# Design review: a nanobody against a bacterial nuclease domain

The target is a bacterial Phage-Barnase-EndoU-ColicinE5/D-RelE-like nuclease domain-containing protein, and the sequence may cover just one domain.

Target: MGAGNSRLYKNTKGALKPEHLMDELRQSGVKFNEEDVVMITKTKKKRLVWLEKGNETKGLKHIIDGHEKDFKNKFGVSKENIPSAIKDIFENGTEISSKRKNNGLEQVYLYKGEYIVITGVGTNGFIVSVYPGGGSR

Starting nanobody (VHH, 116 residues): QLQLVESGGGLVQAGGSLRLSCTASGSTSFMGWFRQGPGKEREFVAYILVRRGSIYYADSVKGRFTISRDNAKNTLYLQMNSLKSEDTAVYYCAAVSLSNPNDLVWGKGTRVTVSS

This is the structural model for those sequences.
Amino acid sequence: MGAGNSRLYKNTKGALKPEHLMDELRQSGVKFNEEDVVMITKTKKKRLVWLEKGNETKGLKHIIDGHEKDFKNKFGVSKENIPSAIKDIFENGTEISSKRKNNGLEQVYLYKGEYIVITGVGTNGFIVSVYPGGGSR
Amino acid sequence: QLQLVESGGGLVQAGGSLRLSCTASGSTSFMGWFRQGPGKEREFVAYILVRRGSIYYADSVKGRFTISRDNAKNTLYLQMNSLKSEDTAVYYCAAVSLSNPNDLVWGKGTRVTVSS
Repeated sequence: MGAGNSRLYKNTKGALKPEHLMDELRQSGVKFNEEDVVMITKTKKKRLVWLEKGNETKGLKHIIDGHEKDFKNKFGVSKENIPSAIKDIFENGTEISSKRKNNGLEQVYLYKGEYIVITGVGTNGFIVSVYPGGGSR
Repeated sequence: QLQLVESGGGLVQAGGSLRLSCTASGSTSFMGWFRQGPGKEREFVAYILVRRGSIYYADSVKGRFTISRDNAKNTLYLQMNSLKSEDTAVYYCAAVSLSNPNDLVWGKGTRVTVSS
């Protein structure tokens, strides 16, 4: 079953998983599934976060299953580009709020000055969910 | 560089109303209200995406609070109706500058106390 990633997202190999960040994750002592990592980055606050292929409740599959339309309709981002969009949100978004929830953080980002993005990240940096957000009324 | 000045806080009885104001010294892409109650973390209340006019409310204030903005005065408002003791907090204006979008800028806050 190879990397299993050729149809789920665009391959931007060095850009999504820079070796120095993968090395940092390996040395951190946190448990993770290396063969399943699709993206790793640091937030503006220099916190390491990473995205795995995931399942129905967390990670890339969860995000696609729940929010593929939202990414396309609100950000113009196709399914295969969702990992790179998530990377960009964490690197370049402005953190608006951060709230402790369960075993992690729920964060709100202003992205590109126009979009609200809701993120869920475990205390260890595992990306649980990312979706375009915002309500009114 | 961007400066935010809040006003309008005070003491009010439960069921009452207050209107908060926040004037920004420059152009913004985002303006909003956050609050911090006693012993609690700062939490989102309401915000507006300035260009699109999109408005967002926390569930706890929907239907009671109304956010609005006067573009000519560069001023954000929060109309707070049907106030509850749980609304007691320091209310902070926050904004993102168009010219320096990397940081959320905060006002000094205005205190709202809701008595029973």

The starting site includes an exposed stretch of target strands. Binder F30, V96 and L104 cover target I96 and L110, while binder Y47, L49 and Y56 gather around target I116. Binder R51 and R52 form salt bridges with target E114, and binder S29 rests against target G113. Binder P101 and N102 hydrogen bond to target T94 and K44, respectively.

All structures and outcomes here are computed, not measured. Numbering is sequential along each chain and follows no antibody scheme. Residues belong to the binder unless marked as the target's, and each design edits the baseline, the best design so far.

## Design 1: Positions 47 and 49

The edits are Y to N at position 47 and L to K at position 49. Predicted target engagement falls far below the baseline. Both original side chains lie against target I116, and the variant cannot be placed reliably. An amide and a charged amine probably suit that hydrophobic spot poorly, although their effects cannot be separated. The starting design remains the baseline.

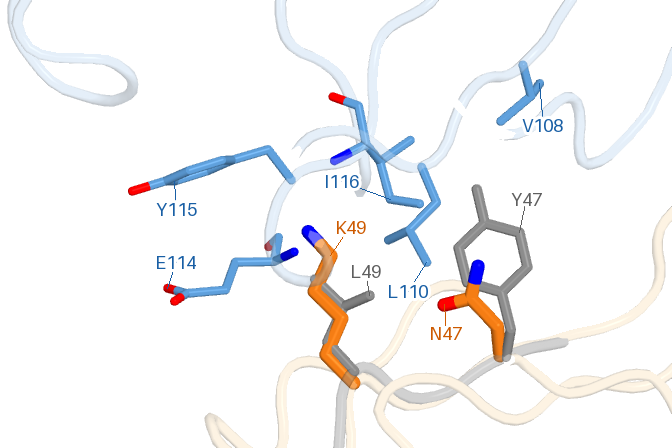
Y47N and L49K laid onto the earlier pose near target L110, Y115 and I116, with old side chains gray, new ones orange and target residues blue. In every panel, a dashed line is a polar contact in that particular model; the description keeps to bonds found in a majority of the models.

## Design 2: Position 47

Y to G at position 47 is worth a look, because it impairs predicted binding. Glycine has no side chain to replace the ring on target I116, and it makes no lasting contact. The binder shifts, bringing F44 onto target I96 but losing hydrogen bonds to target T94 and K44. With these neighbors, tyrosine appears to steady the pose. The edit is dropped.

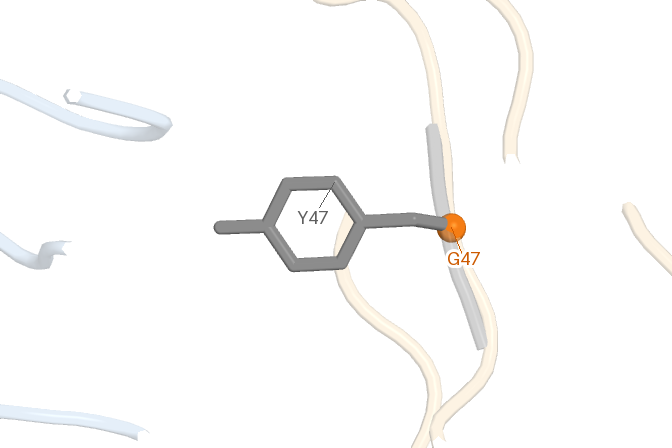
Y47G, with the old binder laid onto the new pose.

## Design 3: Positions 29 and 51

With S to N at position 29 and R to D at position 51, the binder is predicted to perform far worse than the baseline. The old residues touch target G113 and pair with target E114, respectively, while the variant has no dependable placement. Repulsion between aspartate and that glutamate is plausible, but the larger asparagine may also contribute. Neither edit is kept.

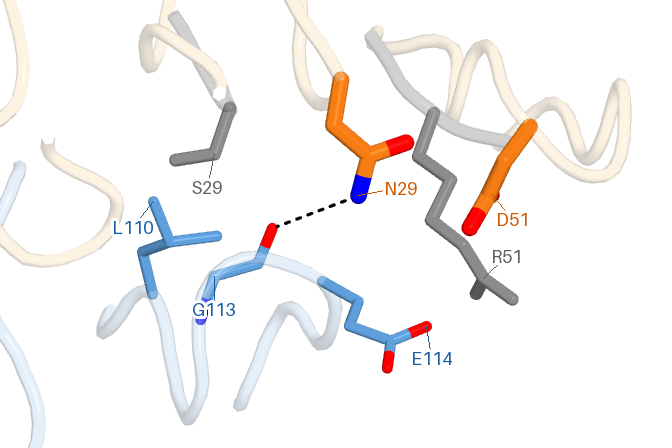
S29N and R51D beside target L110, G113 and E114.

## Design 4: Position 29

Under S to T at position 29, predicted binding is improved. Serine simply rests on target G113, whereas threonine hydrogen bonds to its backbone, perhaps because the branched side chain restricts the hydroxyl's orientation. The pose also moves: F44 meets target S97, and P101 trades its bond to target T94 for one to target G113. The gain may reflect this whole rearrangement. T29 joins the baseline.

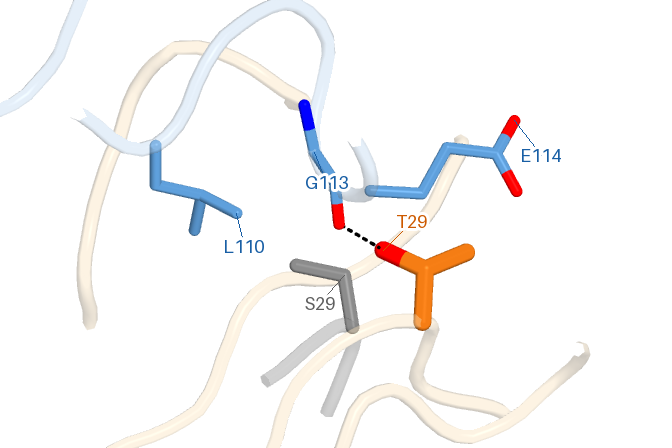
S29T near target L110, G113 and E114.

## Design 5: Positions 29, 96 and 103

This design combines T to S at position 29, V to Y at position 96 and D to E at position 103. Computed engagement is sharply reduced, and no trustworthy pose emerges. In the baseline, T29 bonds to target G113, V96 touches target L110 and D103 has no consistent partner. Tyrosine may crowd the interface, but the design also undoes the preceding edit. The baseline stands.

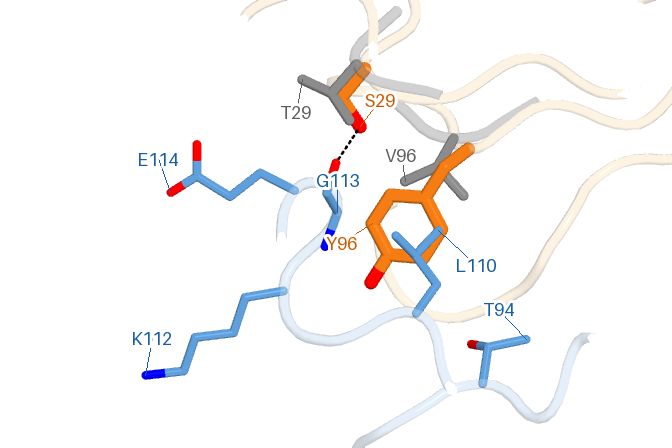
V96Y and T29S near target T94, L110 and G113.

## Design 6: Positions 52 and 56

R to K at position 52 with Y to L at position 56 deserves attention, because the pair improves predicted binding. In the baseline, R52 bonds to the backbone of target E114 and leans on target Y115. Lysine instead forms a salt bridge with target E114. Leucine keeps tyrosine's contact with target G135 but releases target G134.

As the pose adjusts, Y47 gains a hydrogen bond to the backbone of target G135, and T29 goes from bonding to merely touching target G113. Charge pairing may help, though neither edit is tested alone. Both are carried forward.

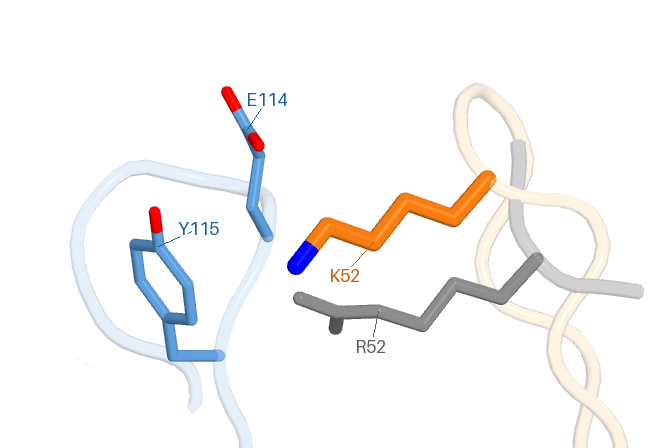
R52K beside target E114 and Y115.

## Design 7: Positions 29 and 104

The form with T to Q at position 29 and L to S at position 104 performs far worse than the baseline in the predictions. The longer glutamine reaches target L110 in place of target G113. Serine still touches target I96 and adds a bond to the backbone of target E95, while Y47 loses its bond to target G135. The new polar contact may not repay the loss of leucine's hydrophobic bulk. Both edits are discarded.

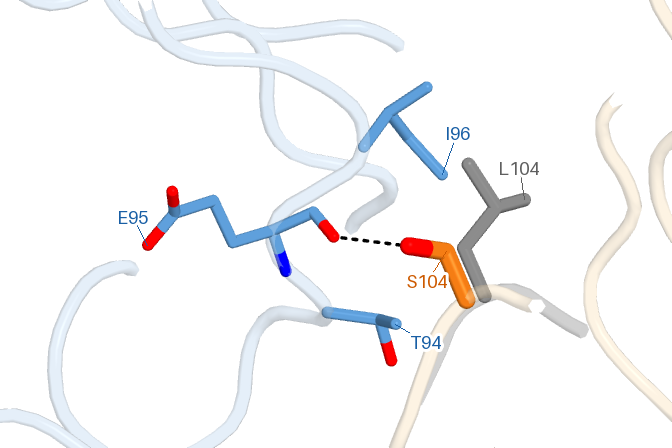
L104S beside target T94, E95 and I96.

## Design 8: Positions 101 and 104

With P to L at position 101 and L to I at position 104, modelled binding is severely impaired. Local contacts do not explain this: L101 keeps the backbone bond to target T94 and adds contact with target G113, while I104 stays on target I96. Farther away, R51 and K52 lose packing against target E114, and Y47 its bond to target G135. Altered loop geometry may be felt across the interface. The baseline is unchanged.

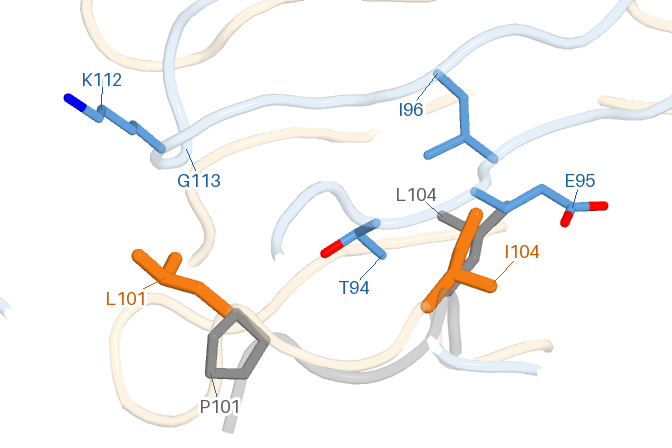
P101L and L104I near target T94, I96 and G113.

## Design 9: Positions 52 and 96

Here the edits are K to R at position 52 and V to S at position 96. Their predicted effect is reduced engagement. Arginine lies against target Y115, giving up lysine's salt bridge to target E114. Valine sits on target T94 and L110, whereas serine only grazes target L110 and G113. The binder shifts, and L104 leaves target I96. Thinner packing and the lost charge pair could both matter. Neither edit is retained.

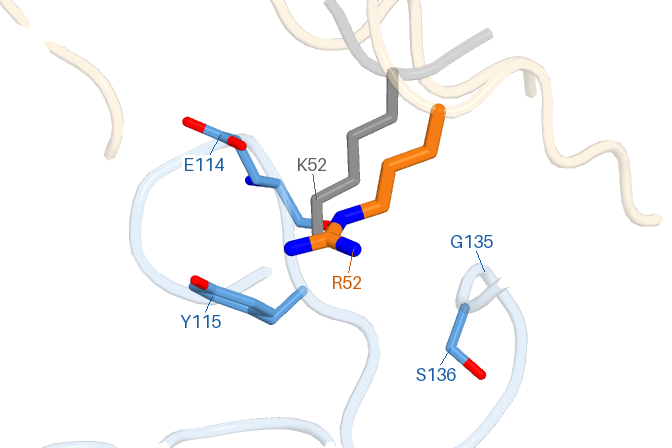
K52R near target E114, Y115, G135 and S136.

## Design 10: Position 49

L to R at position 49 is informative, because alone it greatly impairs predicted binding. Leucine lies against target I116, and with arginine the complex has no credible arrangement. Together with the lysine in design 1, this suggests that a long, positively charged side chain is costly to bury here, even with target E114 nearby. L49 stays.

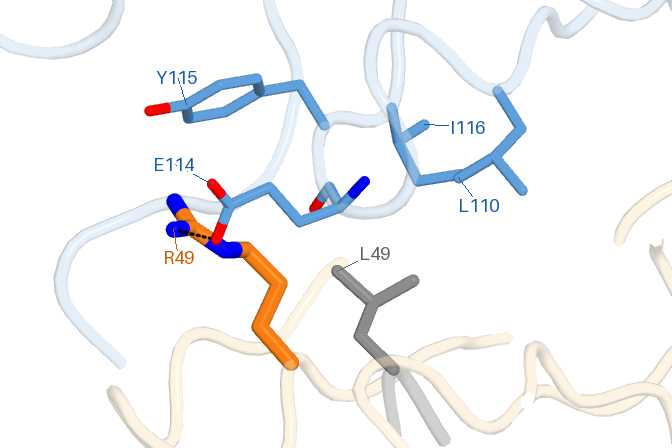
L49R near target L110, E114, Y115 and I116.

## Design 11: Positions 29, 52 and 98

With T to S at position 29, K to R at position 52 and L to A at position 98, the binder is expected to perform on a par with the baseline. Serine preserves the contact with target G113, arginine preserves the salt bridge to target E114, and neither residue at 98 has a steady partner. Arginine's acceptability here points tentatively to S96 as the problem in design 9. The baseline is kept as it is.

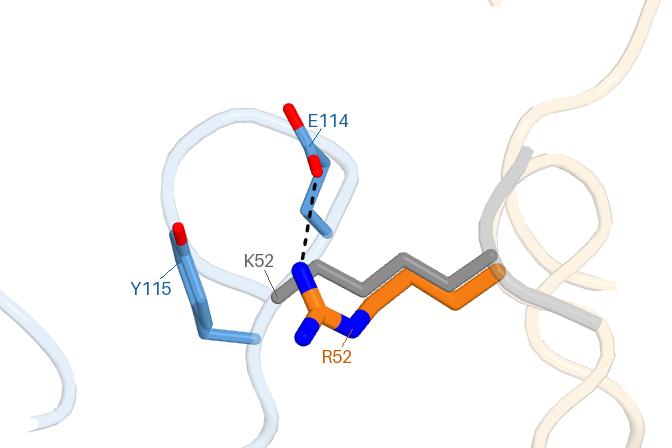
K52R alongside target E114 and Y115.

## Design 12: Positions 49, 51 and 101

Under L to T at position 49, R to Y at position 51 and P to Y at position 101, predicted binding is heavily impaired. Threonine still reaches target I116, but Y51 loses arginine's salt bridge to target E114 and finds no replacement. Y101 retains the backbone bond to target T94 and adds packing on target K112 and G113. In the shifted pose, Y47 and L56 lose their contacts with target G135. The losses apparently outweigh the added packing, with no single edit identifiable as the cause. None is kept.

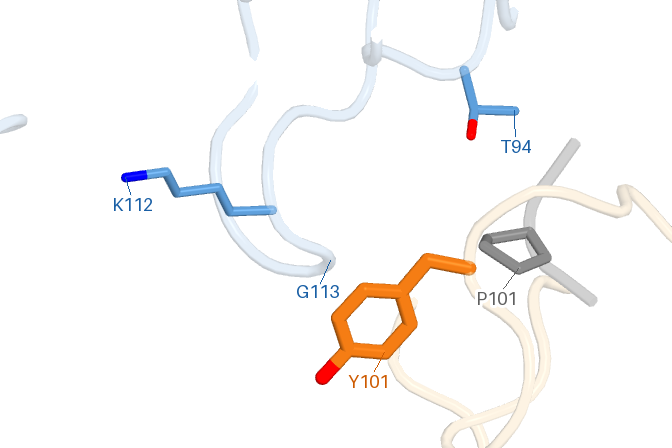
P101Y near target T94, K112 and G113.

## Design 13: Positions 30, 47 and 96

The edits are F to W at position 30, Y to G at position 47 and V to Q at position 96. Predicted engagement improves on the baseline. Tryptophan keeps phenylalanine's contacts with target I96 and L110, and exchanges target I116 for target Y115, which it both touches and hydrogen bonds. Position 47 gives up target I116 and G135 for a bond from its own backbone to target Y115. Glutamine replaces valine's packing with a hydrogen bond to target T94.

The pose shifts, placing F34 and F44 on target I96, moving L49 off target I116 and ending R51's packing on target E114. Glycine alone lowers predicted binding in design 2, so its value seems to depend on its neighbors. Here it may leave room for an interface arranged around target Y115. All three edits enter the baseline.

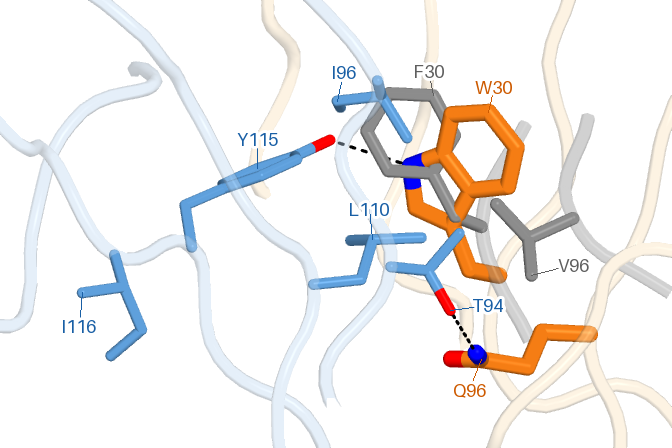
F30W and V96Q among target T94, I96, L110 and Y115.

## Design 14: Positions 30, 47 and 56

W to F at position 30, G to Y at position 47 and L to Y at position 56 merit a look, because together they strongly impair computed binding. All three positions lose target Y115. Phenylalanine holds only target I96 and L110, Y47 meets target I96 and I116, and Y56 lies on target G134, away from leucine's place on target V108. R51 gains a salt bridge to target E114 as the pose moves, apparently too little to compensate. The baseline holds.

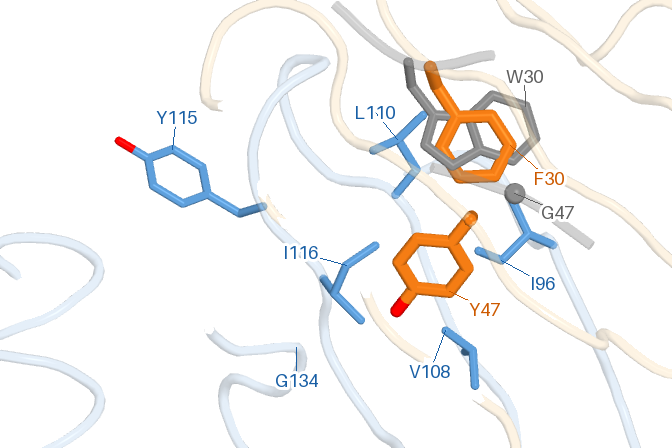
W30F and G47Y near target I96, L110, Y115 and I116.

## Design 15: Positions 30 and 49

The form with W to F at position 30 and L to F at position 49 is predicted to perform far worse than the baseline. F30 lacks tryptophan's hydrogen bond donor and keeps only target L110. F49 stays on target E114 and Y115 but swaps target G113 for target L110. G47 and S54 lose their backbone bonds to target Y115, although D103 gains a salt bridge to target K44. The smaller ring at 30, the added bulk at 49 or both may disturb the fit. Neither edit is adopted.

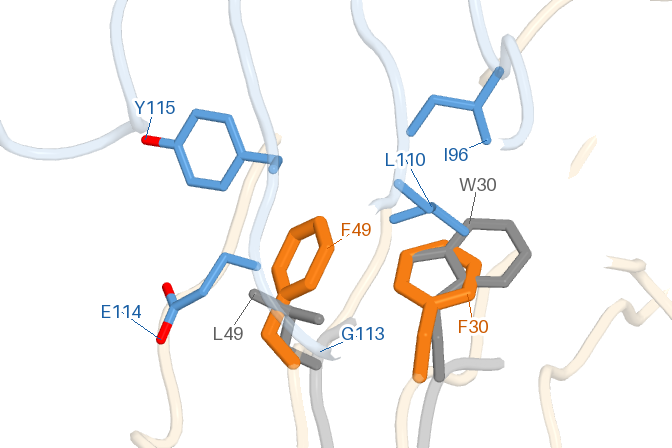
L49F and W30F near target I96, L110, E114 and Y115.

## The best design

Design 13 is the best overall, with predicted binding far better than the start. It carries T29, W30, G47, K52, L56 and Q96.

Final sequence: QLQLVESGGGLVQAGGSLRLSCTASGSTTWMGWFRQGPGKEREFVAGILVRKGSILYADSVKGRFTISRDNAKNTLYLQMNSLKSEDTAVYYCAAQSLSNPNDLVWGKGTRVTVSS

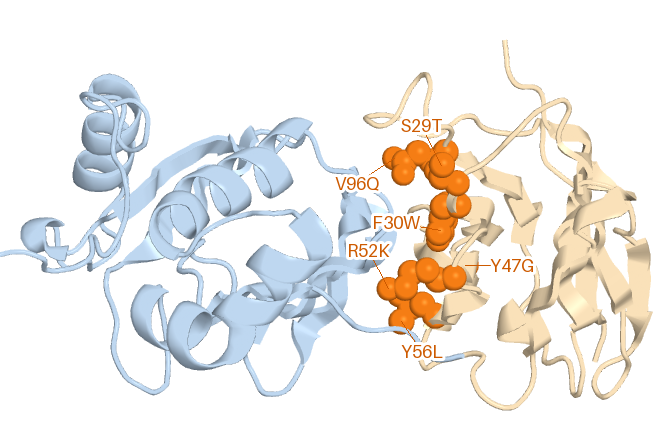
The whole final complex, with the target pale blue, the binder pale orange and side chains that differ from the start as orange spheres.

## What this target wants

The predictions favor hydrophobic cover over the target's strands, together with hydrogen bonds to target Y115. W30 supplies both, F34 and F44 add rings against target I96, and the backbones of G47 and S54 bond to target Y115. Leucines at 49 and 56 pack against that same tyrosine. W30, G47 and Q96 are best treated as a set, since no design isolates their individual benefits.

Around this core, the models favor polar partners: Q96 and the N102 backbone for target T94, acidic D59 for target K99, and a positive residue at 52 for target E114, although K52 also sits near the like charge of target K74.

The predictions argue against positive charge at 49 and against removing the ring at 47 by itself from the starting design. Returning 30 to phenylalanine, putting serine or tyrosine at 96, and replacing R51, P101 or L104 are also disfavored, though only on the evidence of combined edits.